Interviewer: The binder covers a mostly loop-built surface of a DUF35 domain-containing protein from Streptomyces, with cysteines, prolines and aromatic rings bordered by glutamates.

The target sequence is MGSGNTWWAGPSGKTEGREALLRMMRRGGEHAEPALVVCRWCGADEFEVVARECFCVGCCLPLGVPNGWEDGFPGQFPWRLEPTAAPLPPATPGPRIRREEVCWCPGGHGVFETAVAYALEDGRVRGLTVGLRCPEDGTMHLYIDDARVVPVPS

The starting design, an 81-residue minibinder, is RRMTRREAENTLEMMEDMLEEIEEEADDDDEEAEEMVDELEENIEELREIIENNEEDFSDFREKAKRFYRMFRALMFYIRQ

Here is the predicted structure of the unmutated complex.
């Protein structure tokens, strides 16, 4: 059960909290192990989360942008997400960032450590799970729960 | 954590490269794609002005950068439909 507004308490210690985040995200079978995300461009390990995108606090590079920010999707961009069992968080098309699409922890914090887990099929990413941990209070959230990664036709 | 000037400058350069690459994919006679490219170019100029007019506070840069990436994504979806 990883619906969009459920947050779980986690360990306040950084190492233990990160391990708890990864455990929350583990899936069996052919899923890859979850991994914490570090921005490949600037090395930041915390993100602002808006409308299904995670923006690095350093350079603002979002996860899943193409052109070599290969956040598990080498050669698969552009793609879109489709829900499977759990609804996706809201994302309105267009450039404007809507306040209700910004992710906040229950304590009012908007910066998160982020972990991703991919479902692979024939070496391509077909599923995406994104987990968040608030570094201020250790609460954790399953932000995207095994969404299907669908290619956009070219 | 605060974005540094160097980070903002590097980010803008990357954005310029992204836009140049996608412009090559757009059909020359697709007016809608040209409009979207023009909007992205305007966003880049606004970002450049923020870098030029600020020494230490790039919070406005960060906000407009997120808009750039969302506009860029919309253009990518339009072109590759």

How do they meet?

Designer: Every structure and outcome here is computed by comparing modelled interfaces, and none is measured. The binder's third helix runs along target Phe55 to Pro62 and reaches the loop around target Pro95. Its first helix adds contacts near target Cys59. Each step is judged against the template, meaning the best design so far.

Interviewer: Should I prioritize p.Arg73Phe when choosing which binders to make?

Designer: Yes, predicted binding rises. In the third helix, binder Arg73 forms a salt bridge with target Glu53, whereas phenylalanine only grazes target Asn67. That hardly explains the gain, though once this variant becomes the template, its ring is also modelled against target Pro62 and Trp69. An uncharged side chain may suit that patch better.

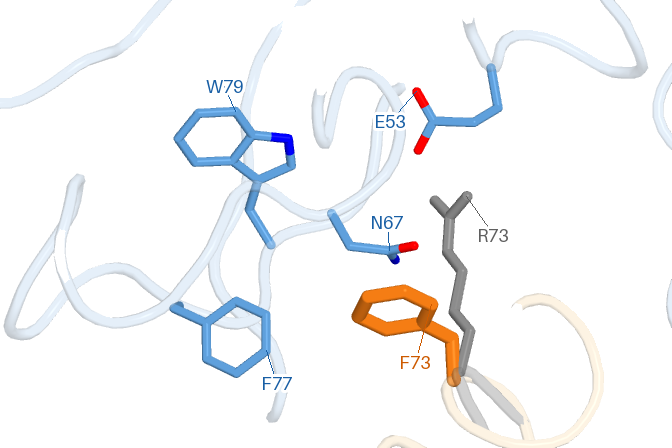
The p.Arg73Phe replacement near target Glu53 and Asn67, with the old side chain gray, the new one orange and target residues blue. The close-ups each come from a single predicted structure, whose polar contacts are dashed; a bond that most other predictions lack is treated as absent in the text.

Interviewer: What is the predicted impact of p.Met3Tyr, p.Phe77Trp and p.Arg80Lys together?

Designer: Predicted binding strength drops sharply, so the template stays. Binder position 3, in the opening loop, shifts from target Cys59 to Gly58 and Cys60. Binder Trp77 keeps target Val152 but trades Asn67 for Arg80, and binder Lys80 moves from target Phe77 to Trp69. The larger rings may fit poorly, but no single replacement can be blamed.

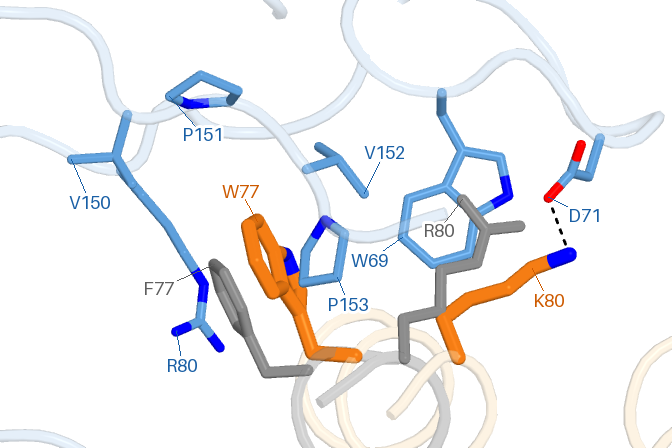
The p.Phe77Trp and p.Arg80Lys replacements near target Trp69, Arg80 and Val152.

Interviewer: Is the variant with p.Glu7Asp, p.Ala65Arg and p.Arg70Glu modelled as stronger or weaker?

Designer: Much weaker, with no reliable predicted placement, and it is dropped. In the template, binder Glu7 touches target Gly58, binder Ala65 lies against target Cys60, and binder Arg70 donates hydrogen bonds to the backbone of target Thr92 and Gly94. Arginine could overcrowd alanine's space, and a glutamate side chain cannot donate those bonds, but both reasons are inferences.

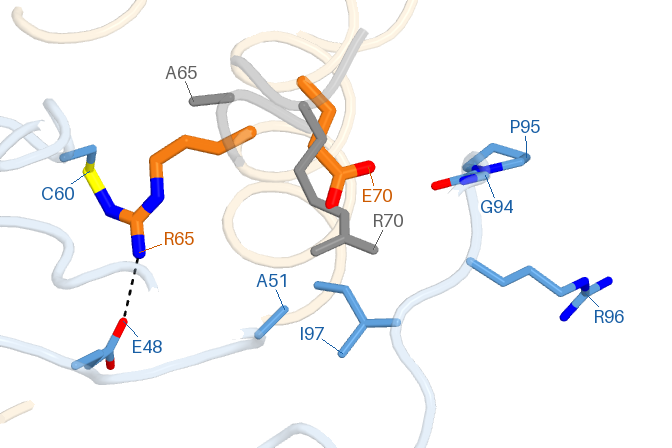
The p.Arg70Glu and p.Ala65Arg replacements near target Cys60, Gly94 and Pro95.

Interviewer: Would you expect p.Glu63Gln, p.Lys66Trp and p.Phe77Met to loosen the hold?

Designer: No, the predicted hold is about the same, and the template remains. Binder position 63 gives up a faint touch on target Ile97. Binder Trp66 loses lysine's salt bridge to target Glu48 and its Cys60 contact, but rests against Glu48, Val50, Phe55 and Ile97. Binder Met77 keeps target Val152 and swaps Asn67 for Pro78. Nonpolar contact may offset the lost charge pair.

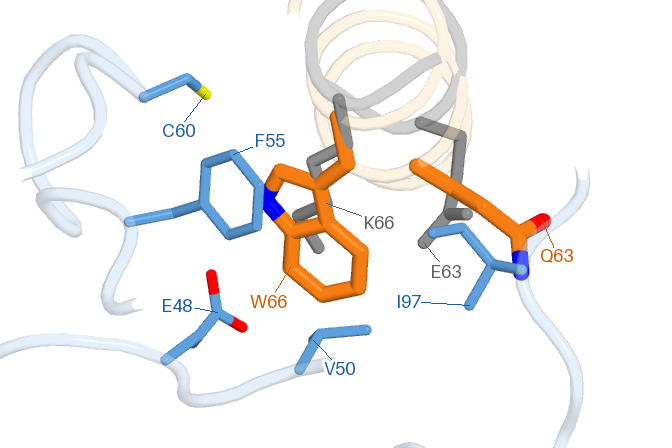
The p.Lys66Trp and p.Glu63Gln replacements near target Glu48, Val50, Phe55 and Ile97.

Interviewer: Do p.Glu7Val, p.Arg62Val and p.Arg80Glu make a poorer predicted binder?

Designer: Yes, far poorer in the prediction, which finds no dependable arrangement, so none is kept. The template's Arg62 pairs with target Glu48 and hydrogen-bonds to the backbone of target Cys56 and Val57, which valine's side chain cannot do. But the contacts of binder Glu7 with target Gly58 and binder Arg80 with target Phe77 are also at stake, leaving the cause open.

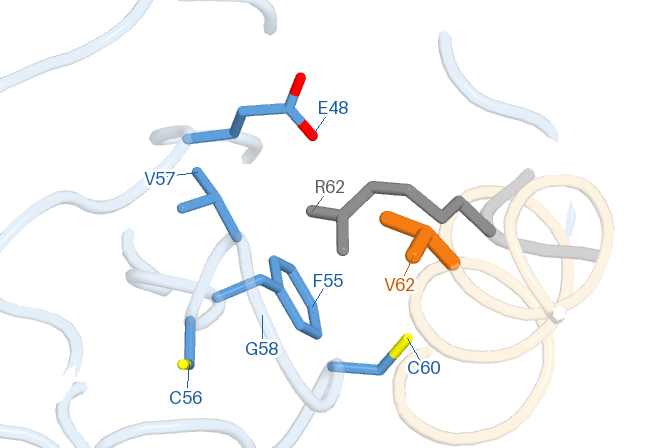
The p.Arg62Val replacement near target Glu48, Cys56 and Val57.

Interviewer: Does p.Lys66Arg alone deserve priority?

Designer: No, predicted binding falls, and lysine stays. Arginine retains the salt bridge with target Glu48 and the contacts with Phe55 and Ile97, losing only Cys60. The tryptophan variant loses that contact too without a net penalty, so it is an incomplete explanation. Matching the charge evidently does not guarantee an equivalent fit.

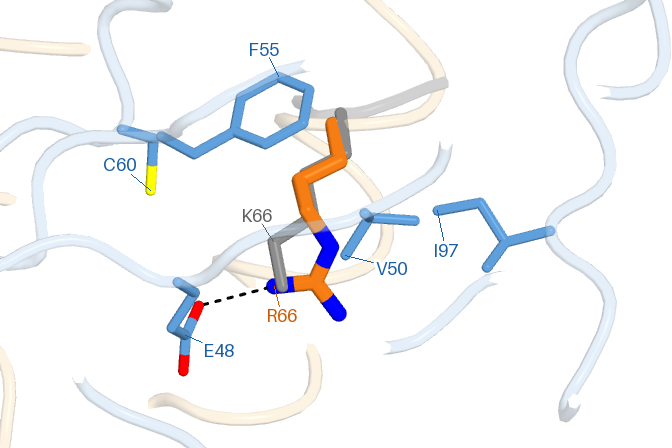
The p.Lys66Arg replacement near target Glu48, Phe55, Cys60 and Ile97.

Interviewer: How does p.Arg62Ile affect predicted binding strength?

Designer: It is essentially unaffected in the prediction, and the template keeps arginine. Isoleucine touches only target Cys60, giving up the salt bridge and both backbone hydrogen bonds. Those bonds may barely repay the cost of pulling polar groups out of water. Their loss alone therefore seems unlikely to explain the collapse of the variant containing p.Arg62Val.

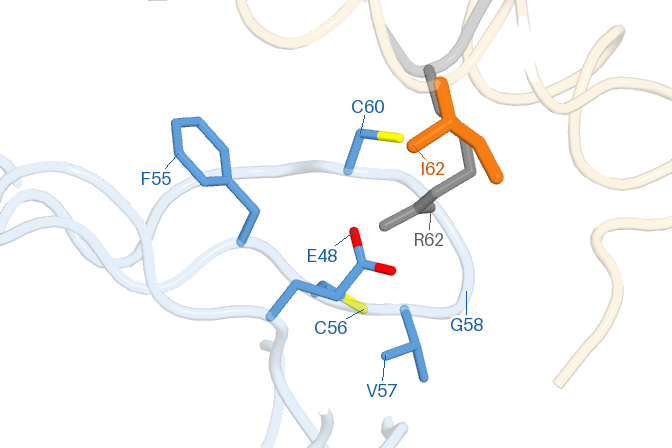
The p.Arg62Ile replacement near target Glu48, Cys56, Val57 and Cys60.

Interviewer: Is the combination of p.Met14Gln, p.Ala65Glu and p.Lys66Pro predicted to be stronger or weaker?

Designer: Far weaker, without a trustworthy modelled complex, so it is set aside. Binder Met14 and Ala65 ordinarily cover target Leu61 and Cys60, nonpolar neighbours that offer little to an amide or a charge. Proline at binder position 66 cannot pair with target Glu48 and may kink the third helix. Any of these could contribute.

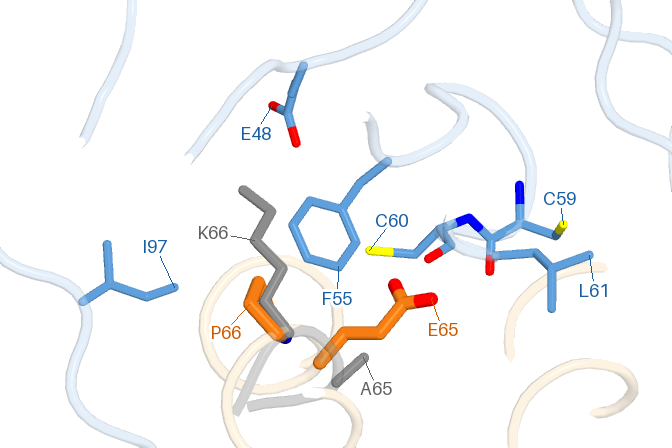
The p.Lys66Pro and p.Ala65Glu replacements, laid onto the template's pose near target Glu48, Phe55 and Cys60.

Interviewer: Should I expect a looser hold from p.Met3Arg, p.Tyr69Glu and p.Met71Asp?

Designer: Yes, the predicted hold loosens greatly, with no convincing binding position, and the template stands. Binder Tyr69 normally spans target Phe55, Cys60, Leu61 and Pro62, while binder Met3 meets target Cys59 and binder Met71 meets target Pro95. All three become charged. Putting a carboxylate where the ring covers so much nonpolar surface is a plausible cause, though it is not isolated.

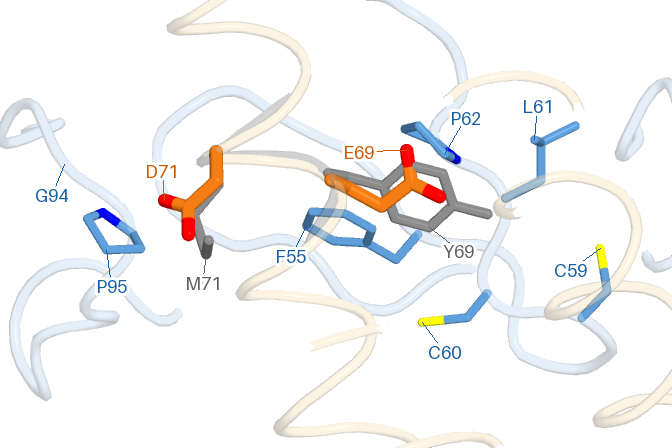
The p.Tyr69Glu and p.Met71Asp replacements, laid onto the template's pose near target Phe55, Leu61, Pro62 and Pro95.

Interviewer: Is the variant carrying p.Thr11Ser, p.Met71Val and p.Arg80Tyr a poorer binder in the model?

Designer: No, it is a better predicted binder and becomes the template. In the first helix, binder Ser11 keeps threonine's hydrogen bond to the backbone of target Cys59 and also nestles against that residue. Binder Val71 still meets target Pro95. Binder Tyr80 lies on target Pro78 instead of Phe77, and aromatic rings often stack well on proline. Binder Tyr69 loses target Cys60, yet the group gains overall.

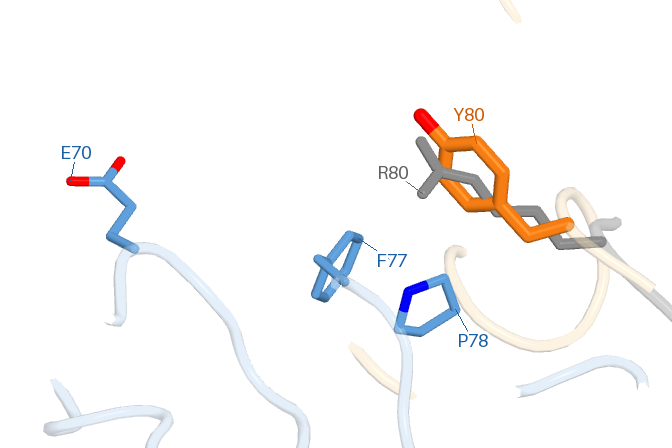
The p.Arg80Tyr replacement near target Phe77 and Pro78.

Interviewer: Should I put p.Phe73Val high on my list?

Designer: There is no particular reason to, since predicted binding is about level, and phenylalanine stays. Valine keeps target Asn67 but loses Pro62 and Trp69, while binder Phe72 picks up target Trp69. That neighbour may compensate. It also suggests that the earlier gain at binder position 73 owes more to removing arginine than to adding a ring.

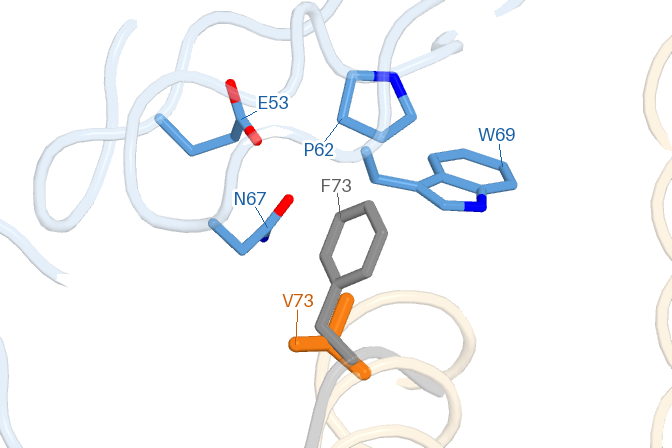
The p.Phe73Val replacement near target Pro62, Asn67 and Trp69.

Interviewer: What do p.Lys66Arg, p.Tyr69Leu and p.Gln81Glu do to predicted binding?

Designer: They reduce it greatly in the prediction and are discarded. Binder Arg66 keeps its salt bridge but trades target Cys60 and Ile97 for Val50. Binder Leu69 loses target Leu61, and the binder's terminal residue stops brushing target Val152. Binder Phe61 gains target Cys60, while binder Arg62 loses its bond to target Cys56. Arginine at 66 is already unfavourable alone, and the smaller side chain at 69 may add to that.

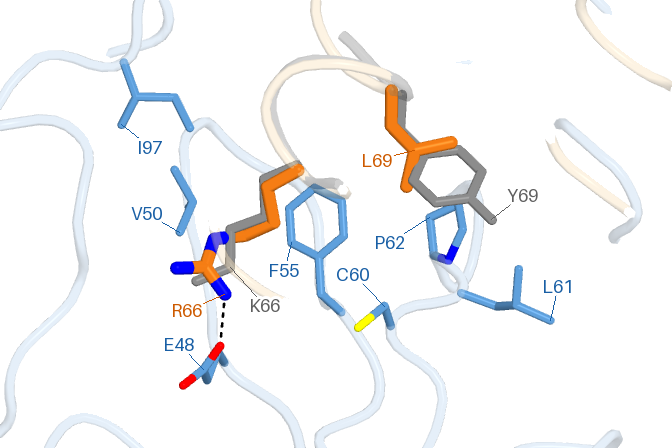
The p.Lys66Arg and p.Tyr69Leu replacements near target Glu48, Phe55, Leu61 and Ile97.

Interviewer: Do p.Ser11Thr, p.Arg70Glu and p.Phe77Met give a stronger or weaker predicted binder?

Designer: Weaker in the prediction, so the template is unchanged. Binder Thr11 contacts target Cys59 as serine does, and binder Met77 swaps target Asn67 for Phe77 and Val152. Binder Glu70 still has a hydrogen bond to target Gly94 but loses Thr92 and Ile97. Binder Val71 slips off target Pro95, although binder Tyr69 regains target Cys60. I suspect the thinner grip on the Pro95 loop, since both variants with p.Arg70Glu fare worse.

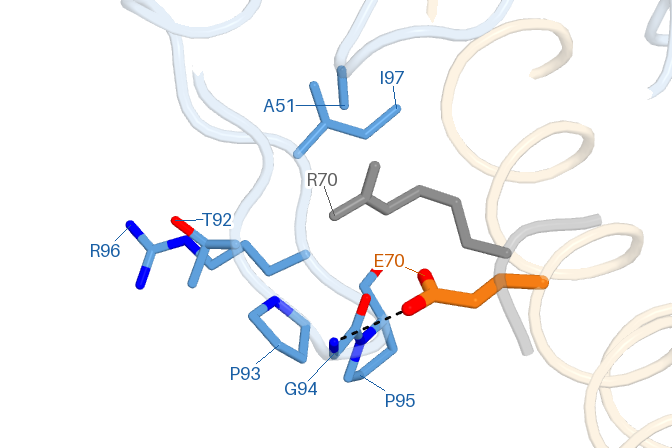
The p.Arg70Glu replacement near target Thr92, Gly94, Pro95 and Ile97.

Interviewer: Would you expect p.Arg67Glu, p.Tyr69Trp and p.Val71Asn to loosen the hold?

Designer: No, they tighten the predicted hold, and all three enter the template. Binder Trp69 keeps target Phe55, Leu61 and Pro62, reaches the target's own Trp69, and hydrogen-bonds to the backbone of target Cys60. Binder positions 67 and 71 still touch target Pro95. Binder Arg70 adds a bond to the backbone of target Arg96, and binder Lys66 now also rests against target Glu48. Tryptophan's broad ring and hydrogen-bond donor offer an attractive explanation, but the credit belongs to the group.

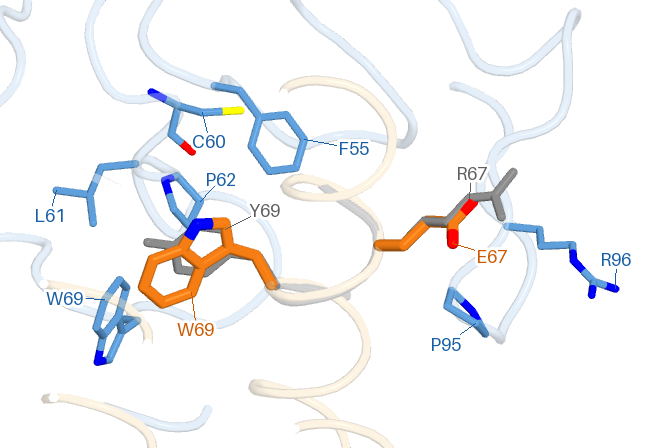
The p.Tyr69Trp and p.Arg67Glu replacements near target Phe55, Cys60, Trp69 and Pro95.

Interviewer: Is predicted binding poorer with p.Glu41Arg, p.Ile44Val and p.Met76Leu?

Designer: No, it is predicted to be equivalent, and they are not adopted. Binder positions 41 and 44, in the second helix, have no lasting target contact before or after. Binder Leu76 keeps target Phe77 but loses methionine's reach to target Trp69, apparently at little cost.

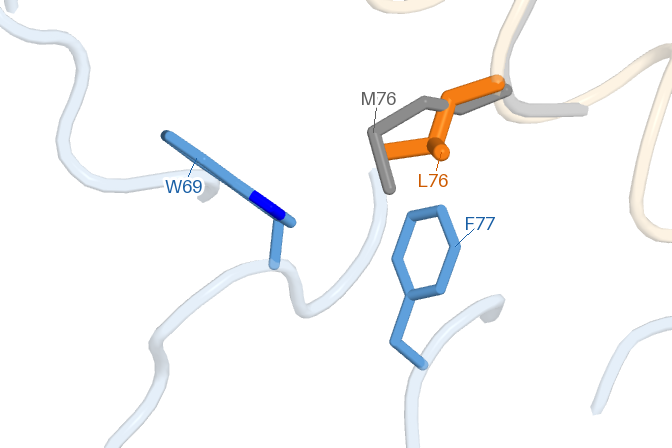
The p.Met76Leu replacement near target Trp69 and Phe77.

Interviewer: Should I prioritize p.Met14Leu?

Designer: Not especially, as predicted binding barely moves, and methionine remains. Both side chains sit against target Trp41 and Leu61 from the first helix, so either nonpolar shape seems to serve.

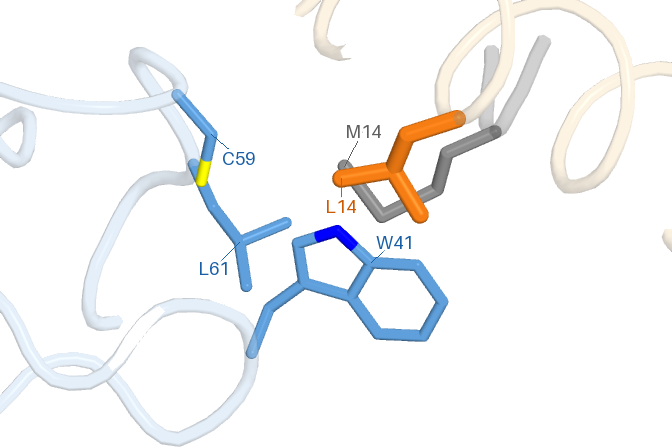
The p.Met14Leu replacement near target Trp41 and Leu61.

Interviewer: Which design comes out best overall?

Designer: The current template, which has a confidently modelled interface and far better predicted binding than the start. Relative to that start, it carries p.Thr11Ser, p.Arg67Glu, p.Tyr69Trp, p.Met71Asn, p.Arg73Phe and p.Arg80Tyr.

Its sequence is RRMTRREAENSLEMMEDMLEEIEEEADDDDEEAEEMVDELEENIEELREIIENNEEDFSDFREKAKEFWRNFFALMFYIYQ

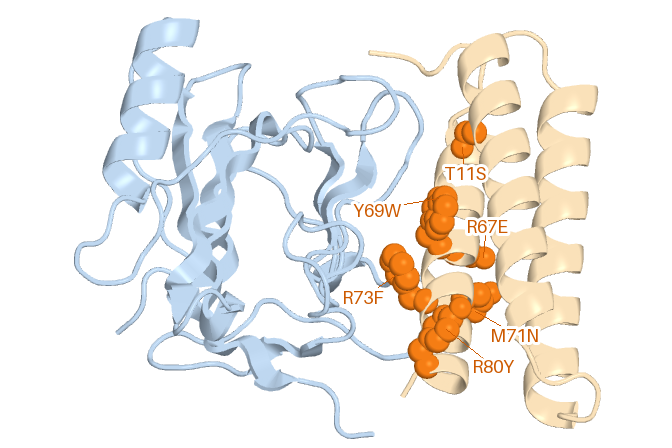
The whole final complex, with the target pale blue, the binder pale orange and side chains that differ from the start as orange spheres.

Interviewer: What does this target want from a binder?

Designer: The predictions favor a large aromatic at binder position 69, covering target Phe55, Leu61 and Pro62, with small Ala65 beside target Cys60. They favor binder Arg70 for bonding to the backbone around target Pro95, and lysine over arginine at binder position 66, facing target Glu48. Around that core, they favor nonpolar side chains at binder positions 14, 73, 76 and 77, with Ser11 and Tyr80 supported only as part of a group.

They disfavor arginine at binder positions 66 and 73. Less certainly, because these come in combinations, they disfavor charge at 65, proline at 66, leucine or glutamate at 69, and glutamate at 70. Salt bridges appear negotiable here, while the best predicted designs keep the nonpolar patch covered and hold the neighbouring loop backbones.